# Designing a nanobody against a phage ABA sandwich domain protein

The target was a phage ABA sandwich domain-containing protein from the Bacillus cereus group, and the sequence used may represent one domain of it.

Target sequence: MNNNSINQLLAEKVMGWHLRKLEHVDAWIDEQGNWILKQMWKPTTNIQDAWLVLEKFDFANVERVTGYGDFYKVNLSVPELDGTYSEVEVKSTTAPMAICMAALKSIEEAI

The site was largely helical. It included the target's Gln8, Leu9, Glu12 and Lys13 near the N-terminus, Lys56 and Phe57 in the middle of the chain, and the stretch from Met101 to the C-terminal Ile111. The binder, a 125-residue nanobody, met this surface mainly through its three CDR loops.

Starting nanobody: QVQLVESGGGSVQAGGSLRLSCVASGDLELILSVGWFRQAPGKEREGVAALGLLSGTTYYADSVKGRFTVSLDNAKNTVYLQMNSLKPEDTALYYCAAKEPPRFGSPGREGDDYWGQGTQVTVSA

This is the structural model for those sequences.
């Protein structure tokens, strides 16, 4: 899976944005008509962009861990239709990537 | 749109092996899971093997565990099903599937599923 697929999945499936293709540029459009150029939104490397992803979740933890190698741990609690919660946890060497991977894991399904 | 084309089916004697291929094309950026299903005459379609593209997690039906292996070649956009120690009960139409996940927060969990046309596997005693 490459960064284009990650960014596309995050924009469309987590953020609920849609792609508008213009003659020379593409943009992500939200429900209110706000937009950002597709090439300028980089949640896997930019923490400000990743924070928008994080804020879609009602309950989220980001922990920085040091010691035997530094990493970030992200936990998301996702409410299920039956009133229970599912928990998602991801570790990564950077916070933007940990956030993005946790969000994607929350929507990944086995066939 | 996603197109899936299976190949590699055929006839083989029990105990033999076959490798199925599924070549994917089109707008693959939203696909997060791929897998193999089969349907024997008079039976419902059943899941055989699946692979999560993010996690790399594999799933196998109990009837094929230890005999079948699902894998992916990213460079070729091709999903494989290696089928070993084949049995007559493995006879079925095998088809490849790809899944686009539902939007987060959707009250339904409907994502788009894409299916190939299928490739026949026949295992003789």
């Amino acid at each position: 899976m490459n960064n284009n697929s990650i960014n596309q999945l995050l924009a469309e499936k987590v953020m609920g944005w849609h792609l508008r293709k213009l003659e020379h540029v593409d943009a992500w459009i939200d429900e209110q008509g706000n937009w950002i150029l597709k090439q300028m939104w980089k949640p896997t490397t930019n923490i400000q962009d990743a924070w928008l992803v994080l804020e879609k979740f009602d309950f989220a933890n980001v922990e920085r861990v040091t010691g035997y190698g530094d990493f970030y741990k992200v936990n998301l609690s996702v409410p299920e239709l039956d009133g229970t919660y599912s928990e998602v946890e991801v570790k990564s060497t950077t916070a933007p990537m940990a956030i993005c991977m946790a969000a994607l894991k929350s929507i990944e399904e086995a066939i | 749109q996603v197109q899936l084309v299976e190949s590699g089916g055929g006839s083989v004697q029990a105990g033999g092996s076959l490798r199925l291929s599924c070549v994917a094309s089109g707008d693959l950026e939203l696909i997060l899971s791929v897998g193999w299903f089969r349907q024997a005459p008079g039976k419902e379609r059943e899941g055989v093997a699946a692979l999560g593209l993010l996690s790399g997690t594999t799933y196998y039906a109990d009837s094929v565990k230890g005999r079948f292996t699902v894998s992916l070649d990213n460079a070729k956009n091709t999903v494989y099903l290696q089928m070993n120690s084949l049995k007559p009960e493995d006879t079925a139409l095998y088809y490849c599937a790809a899944k686009e996940p539902p939007r987060f927060g959707s009250p339904g969990r409907e994502g788009d599923d894409y299916w190939g046309q299928g490739t026949q596997v026949t295992v003789s005693a």

Residues are numbered sequentially along each chain, without an antibody numbering scheme. All structures and binding outcomes were computed, and none was measured. Each variant carried one or two replacements in the nanobody and was compared with the current lead, the best design up to that point.

## CDR3 and CDR2

Arg103Ser, in CDR3, left predicted affinity about the same. The arginine had packed against the target's Lys13, whereas serine only grazed Glu12 and Lys13. That packing apparently contributed little, and the starting design remained the current lead.

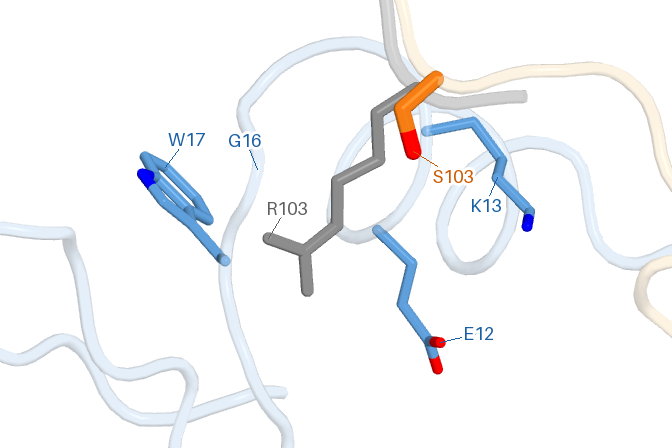
Arg103Ser beside the target's Glu12 and Lys13, with the old side chain in gray, the new one in orange and target residues in blue. Only one of the repeated predictions is pictured each time, with dashes for its possible hydrogen bonds; the description keeps to bonds found in a majority of the models.

Leu53Phe, in CDR2, was predicted to diminish binding sharply. The backbone of Leu53 had formed a hydrogen bond with the target's Glu108, but with phenylalanine the complex could not be modelled reliably. The ring may have disturbed the loop, although there was no dependable structure to confirm this.

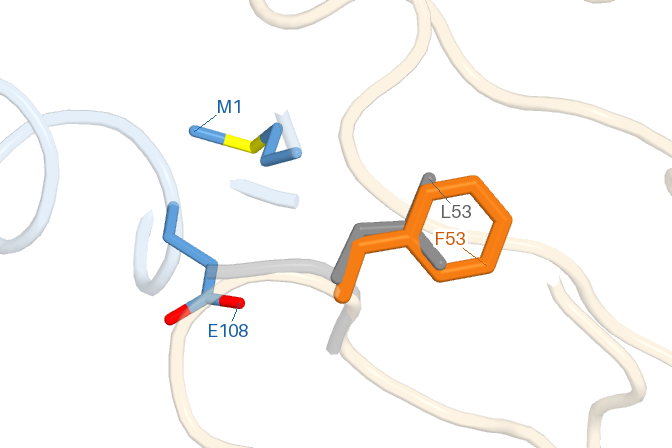
Leu53Phe with the target's Met1 and Glu108.

With Phe104Leu, in CDR3, predicted affinity rose sharply. Both residues made a backbone-to-backbone hydrogen bond with the target's Lys13 and packed against its Lys56 and Phe57. Leucine also reached the target's Val14, while contact with Ile107 dropped away in this model, as did the packing of the nanobody's Leu54 on the target's Glu108. A smaller, more flexible hydrophobic side chain probably fitted this patch better than a flat ring. The variant became the current lead.

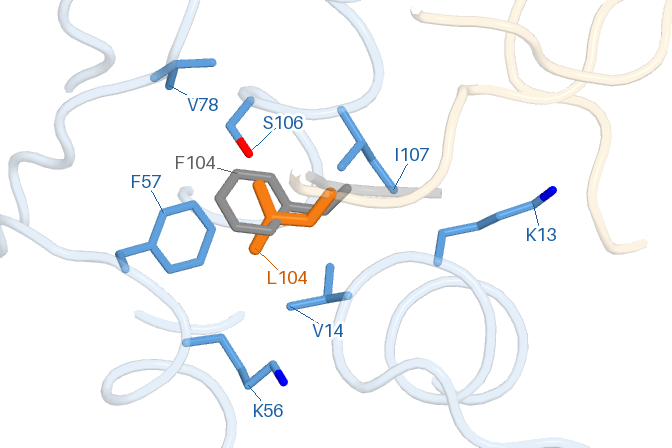
Phe104Leu among the target's Lys13, Val14, Lys56, Phe57 and Ile107.

Gly52Val in CDR2, combined with Pro102Met in CDR3, was computed to be highly unfavorable. Gly52 had lain at the edge of the target's Glu108, and Pro102 had packed on its Ala110 and Ile111. The variant had no reliable bound arrangement. Replacing either glycine or proline can alter a loop's shape, so neither replacement could be singled out.

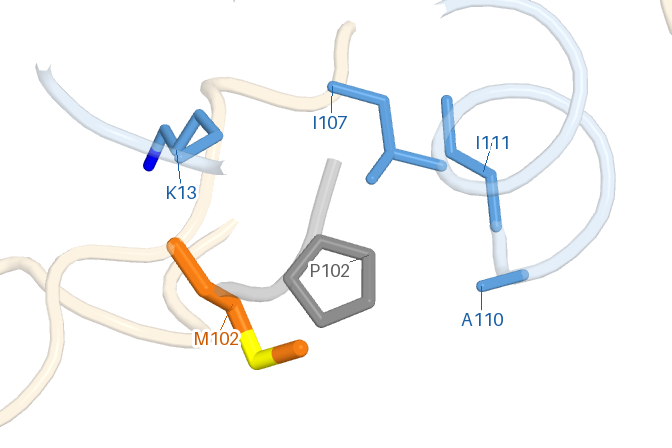
Pro102Met, with the variant laid onto the earlier design's pose, near the target's Ile107, Ala110 and Ile111.

## The loops along the target's helices

Pro101Trp, in CDR3, was predicted to diminish binding. Proline had packed on the target's Leu9, Lys13, Ile107 and Ile111, with a backbone hydrogen bond to Lys13. Tryptophan kept most of this, but exchanged Ile111 for the target's Leu104 and Glu108. The nanobody shifted, and in CDR1, Leu30 left the target's Gln8 while Leu32 left Met1 and Ile107. New contacts elsewhere apparently did not make up for this rearrangement.

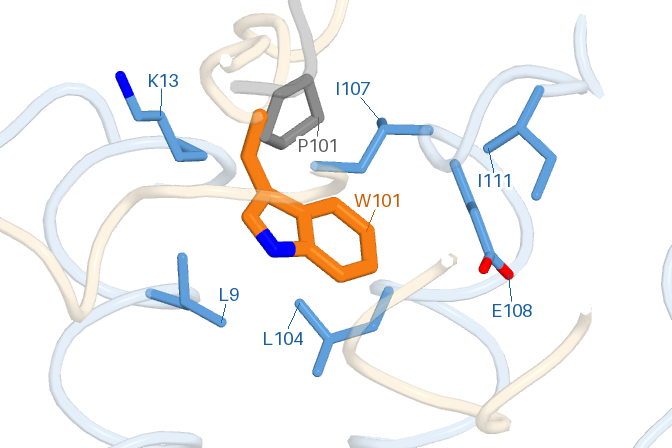
Pro101Trp with the target's Leu9, Lys13, Leu104, Ile107, Glu108 and Ile111.

Predicted affinity was lower with Glu29Gln in CDR1 and Arg109Trp in CDR3. Glutamate and glutamine both only brushed the target's first helix, around Ser5, Gln8 and Leu9, and neither residue at nanobody position 109 made lasting contact. The nanobody's Leu104 regained the target's Ile107, but Pro101 and Pro102 lost their packing on the target's Ile111. The effect may have been indirect, and it could not be assigned to one replacement.

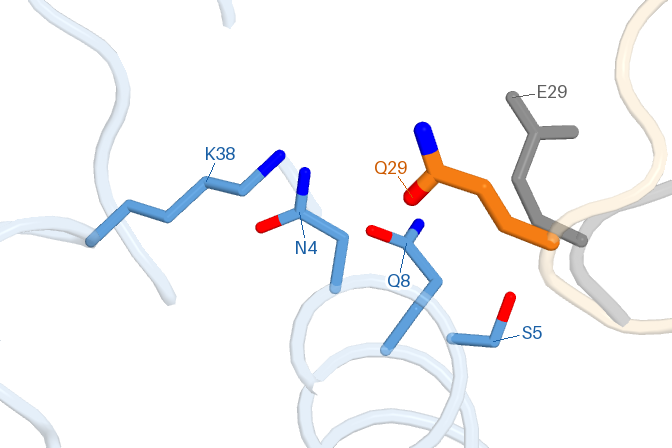
Glu29Gln near the target's Asn4, Ser5 and Gln8.

Leu54Ile, in CDR2, was computed to be unfavorable. Like leucine, isoleucine packed on the target's Met1, Met101, Leu104 and Lys105 and kept the backbone hydrogen bond to Glu108, on which it now also packed. These local contacts did not explain the loss. Branching closer to the backbone may have changed how the loops sat, since the nanobody's Pro101 no longer packed on the target's Lys13 or Ile111.

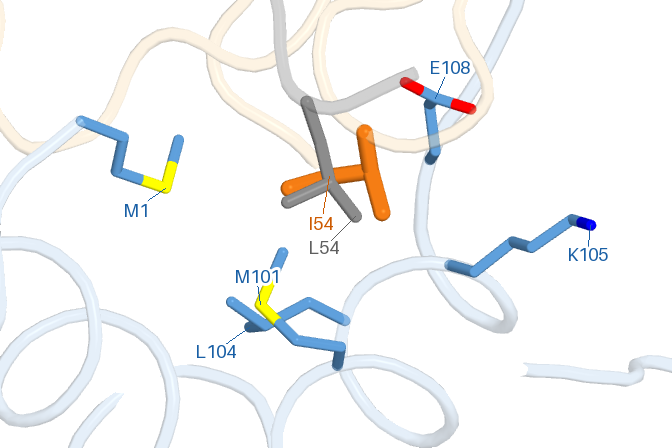
Leu54Ile against the target's Met1, Met101, Leu104, Lys105 and Glu108.

Gly52Lys in CDR2, together with Gly108Pro in CDR3, was predicted to boost binding. Where Gly52 had scarcely reached the target's Glu108, lysine packed against it, and the nanobody's Leu54 recovered its own packing there. Position 108 of the nanobody remained peripheral, grazing the target's Leu81 as glycine and Ala110 as proline. A positive charge beside glutamate may have helped, although no salt bridge was modelled, and proline may have stiffened CDR3. Their shares could not be separated, and both were carried into the new current lead.

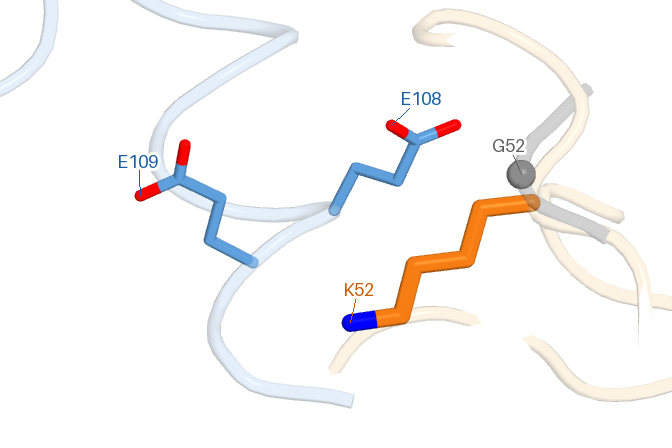
Gly52Lys beside the target's Glu108 and Glu109.

## Around the target's Leu9 and Glu108

When Pro101Trp was made in this new background, predicted affinity fell steeply. Tryptophan again reached the target's Leu104 and Glu108 and gave up Ile111. In CDR1, Leu30, Leu32 and Ser33 lost their packing on the target's Gln8, Leu9 and Ile111, respectively. The bulky ring seemed to make its contacts at the neighboring loop's expense.

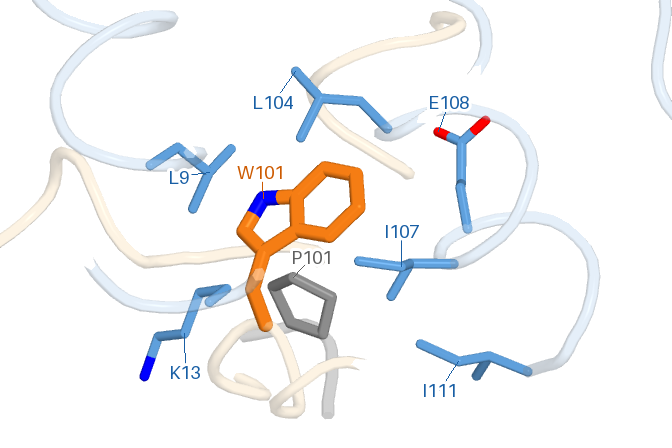
Pro101Trp amid the target's Leu9, Lys13, Leu104, Ile107, Glu108 and Ile111.

The CDR2 pair Leu53Asn and Ser55Asp gave much lower predicted affinity. Both original residues had hydrogen-bonded to the target's Glu108, Leu53 through its backbone and Ser55 through backbone and side chain. Those bonds disappeared, leaving only glancing contacts, and the nanobody's Leu30 lost the target's Gln8, Leu9 and Glu12. Repulsion between aspartate and Glu108 was a plausible cause, but Ser55Asp was not tested alone.

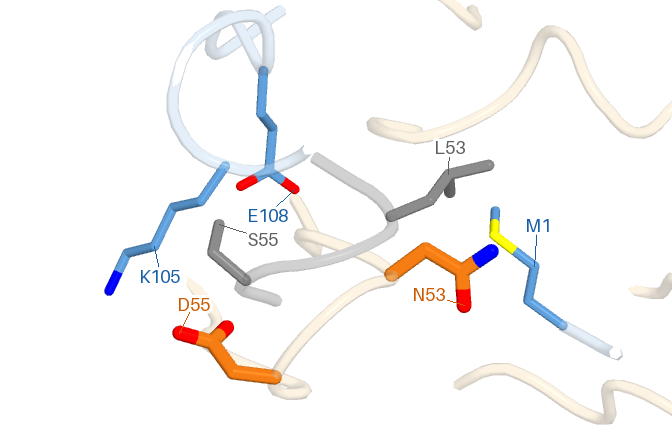
Leu53Asn and Ser55Asp near the target's Met1, Lys105 and Glu108.

Leu32Phe, in CDR1, was predicted to diminish binding greatly. Leucine had packed on the target's Leu9 and Glu108, and phenylalanine added Met1, Leu104 and Ile107. However, the nanobody's Leu53 lost its hydrogen bond to the target's Glu108, Ser33 left Ile111, and Glu100 stopped packing on Lys13. With losses in all three loops, the ring probably acted as a wedge.

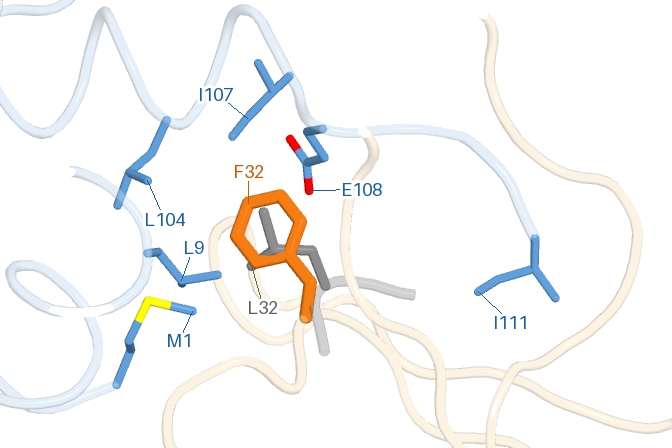
Leu32Phe with the target's Met1, Leu9, Leu104, Ile107 and Glu108.

## Around the target's Lys13 and Ile111

Arg103Tyr made no appreciable difference to predicted affinity. Tyrosine gave up the arginine's packing on the target's Lys13 and, like serine earlier, merely skimmed Glu12 and Lys13.

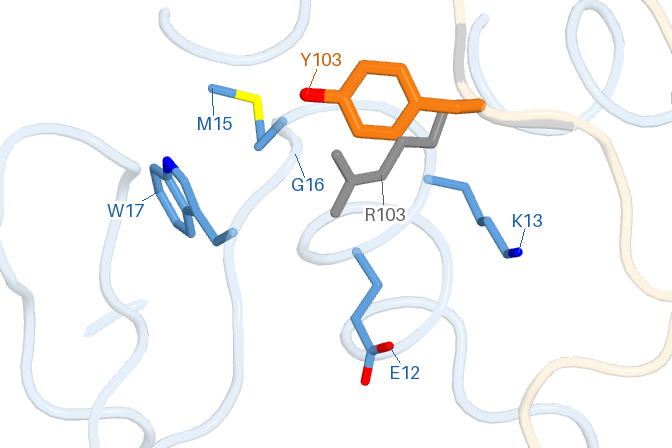
Arg103Tyr beside the target's Glu12, Lys13 and Gly16.

Arg103Asn was likewise computed to be neutral, although asparagine did preserve the packing on the target's Lys13. Side chains of quite different size and charge had now performed alike, suggesting that the interface depended little on this one. The current lead kept its arginine.

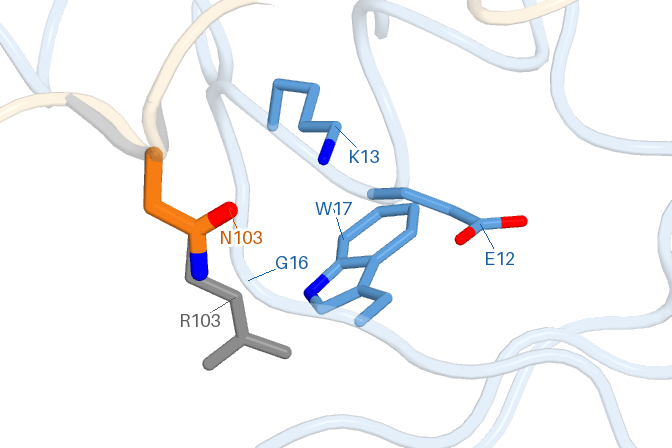
Arg103Asn beside the target's Glu12, Lys13 and Gly16.

With Ser33Thr, in CDR1, predicted affinity fell sharply. Serine had packed on the target's Ile111, but threonine made no lasting contact. The nanobody's Lys99 and Pro101 also lost Ile111, and Pro102 lost the adjacent Ala110. One extra methyl group may have been enough to dislodge the target's C-terminus from this cluster.

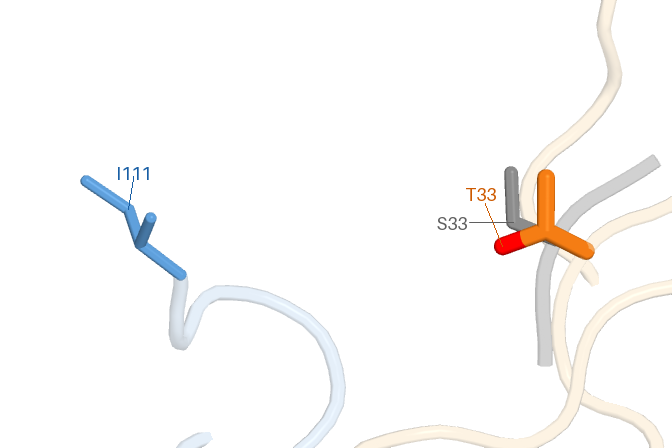
Ser33Thr with the target's Ile111.

Leu53Thr combined with Pro101Trp left predicted affinity essentially unchanged. Threonine lacked the backbone hydrogen bond to the target's Glu108 and only brushed Met1, so that bond was not essential in every setting. Tryptophan made the same contacts as before, while the nanobody's Leu30, Leu32 and Lys52 gained the target's Lys13, Glu109 and Ile111, respectively. Threonine appeared to offset the predicted cost of tryptophan alone, but the pair did not displace the current lead.

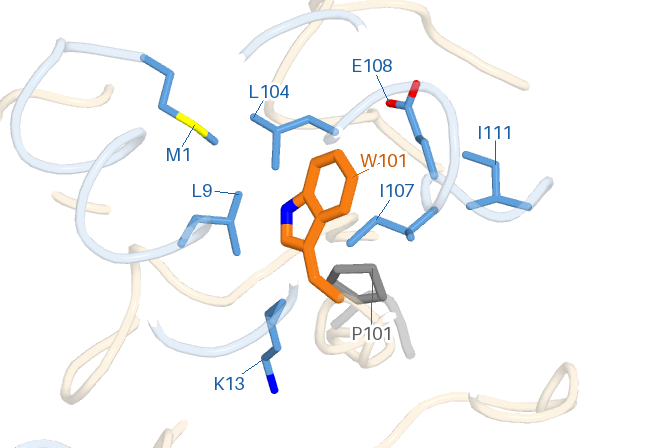
Pro101Trp with the target's Met1, Leu9, Lys13, Ile107, Glu108 and Ile111.

Pro101Trp with Asp112Tyr, both in CDR3, was also computed to be about neutral. Aspartate had formed a salt bridge with the target's Lys13, whereas tyrosine only grazed Ile111. The nanobody shifted, and Leu30 and Leu32 again picked up the target's Lys13 and Glu109. This alternative seating may have accommodated tryptophan, although a similar one had accompanied lower predicted affinity when Pro101Trp was first tried. The current lead was retained.

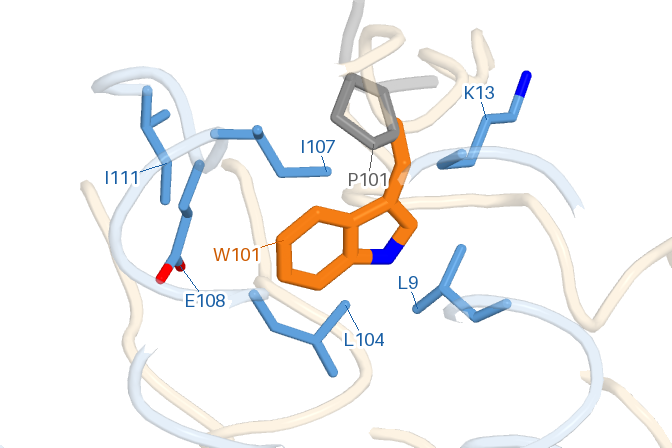
Pro101Trp near the target's Leu9, Lys13, Leu104, Ile107, Glu108 and Ile111.

For Pro101Trp with Ser106Thr, also in CDR3, predicted affinity was lower. Neither serine nor threonine at position 106 made lasting contact with the target. As with tryptophan alone in this background, the nanobody's Leu30, Leu32 and Ser33 came away from the target's Gln8, Leu9 and Ile111. The loss was milder here, for reasons the contacts did not reveal.

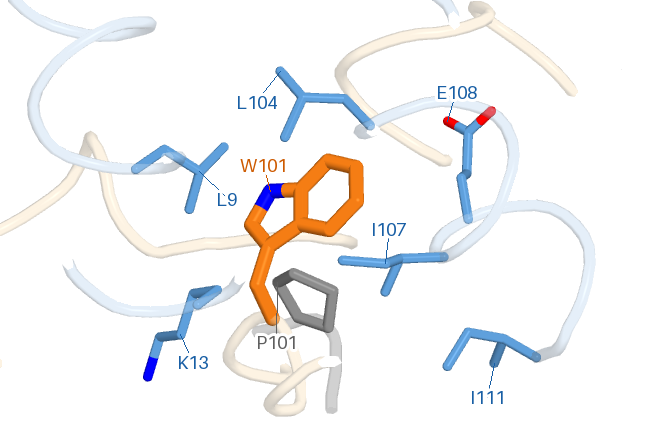
Pro101Trp among the target's Leu9, Lys13, Leu104, Ile107, Glu108 and Ile111.

## The assembled interface

The best design carried Phe104Leu, Gly52Lys and Gly108Pro. Its predicted affinity was much higher than that of the starting nanobody, and its interface was modelled with moderate confidence.

Final nanobody: QVQLVESGGGSVQAGGSLRLSCVASGDLELILSVGWFRQAPGKEREGVAALKLLSGTTYYADSVKGRFTVSLDNAKNTVYLQMNSLKPEDTALYYCAAKEPPRLGSPPREGDDYWGQGTQVTVSA

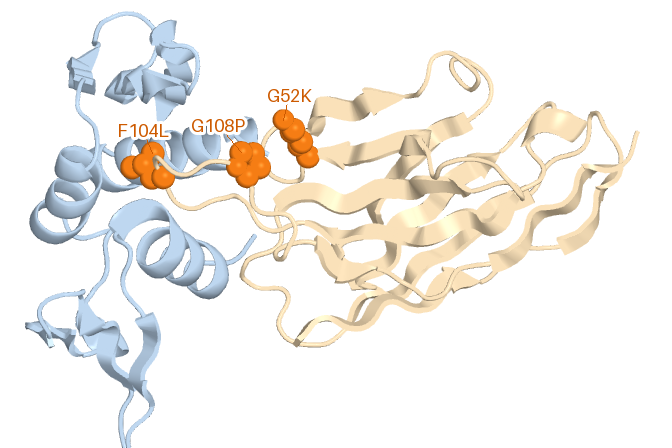
The whole final complex, with the target in pale blue, the nanobody in pale orange and the side chains that differ from the start as orange spheres.

## What this target wants from a binder

The predictions favored an interface organized around the target's Lys13, Glu108 and Ile111. Lys13 took backbone hydrogen bonds from nanobody positions 101 and 104, and salt bridges from Glu100 and Asp112. Glu108 was met in CDR2 by hydrogen bonds from residues 53 to 55, including a small hydroxyl side chain at 55, and by Lys52, which was favored in combination with the nanobody's Pro108. Ile111 lay against the nanobody's Ser33, Lys99, Pro101 and Pro102, where the small serine was preferred to threonine.

On the hydrophobic patches, the predictions favored leucine. It was preferred to phenylalanine at nanobody position 104, against the target's Val14, Lys56, Phe57 and, in the final model, Ile107, and also at position 32, against Leu9. At position 54, facing the target's Met101, Leu104 and Lys105, it was preferred to isoleucine. Nanobody position 103 tolerated varied side chains.

The predictions argued against phenylalanine at nanobody positions 32 and 53, added branching near the backbone at 33 and 54, and the pairs Gly52Val with Pro102Met, Glu29Gln with Arg109Trp, and Leu53Asn with Ser55Asp. Tryptophan at 101 at best matched proline, and only with a second replacement. Overall, they favored side chains that fitted without displacing their neighbors over larger ones that touched more of the target.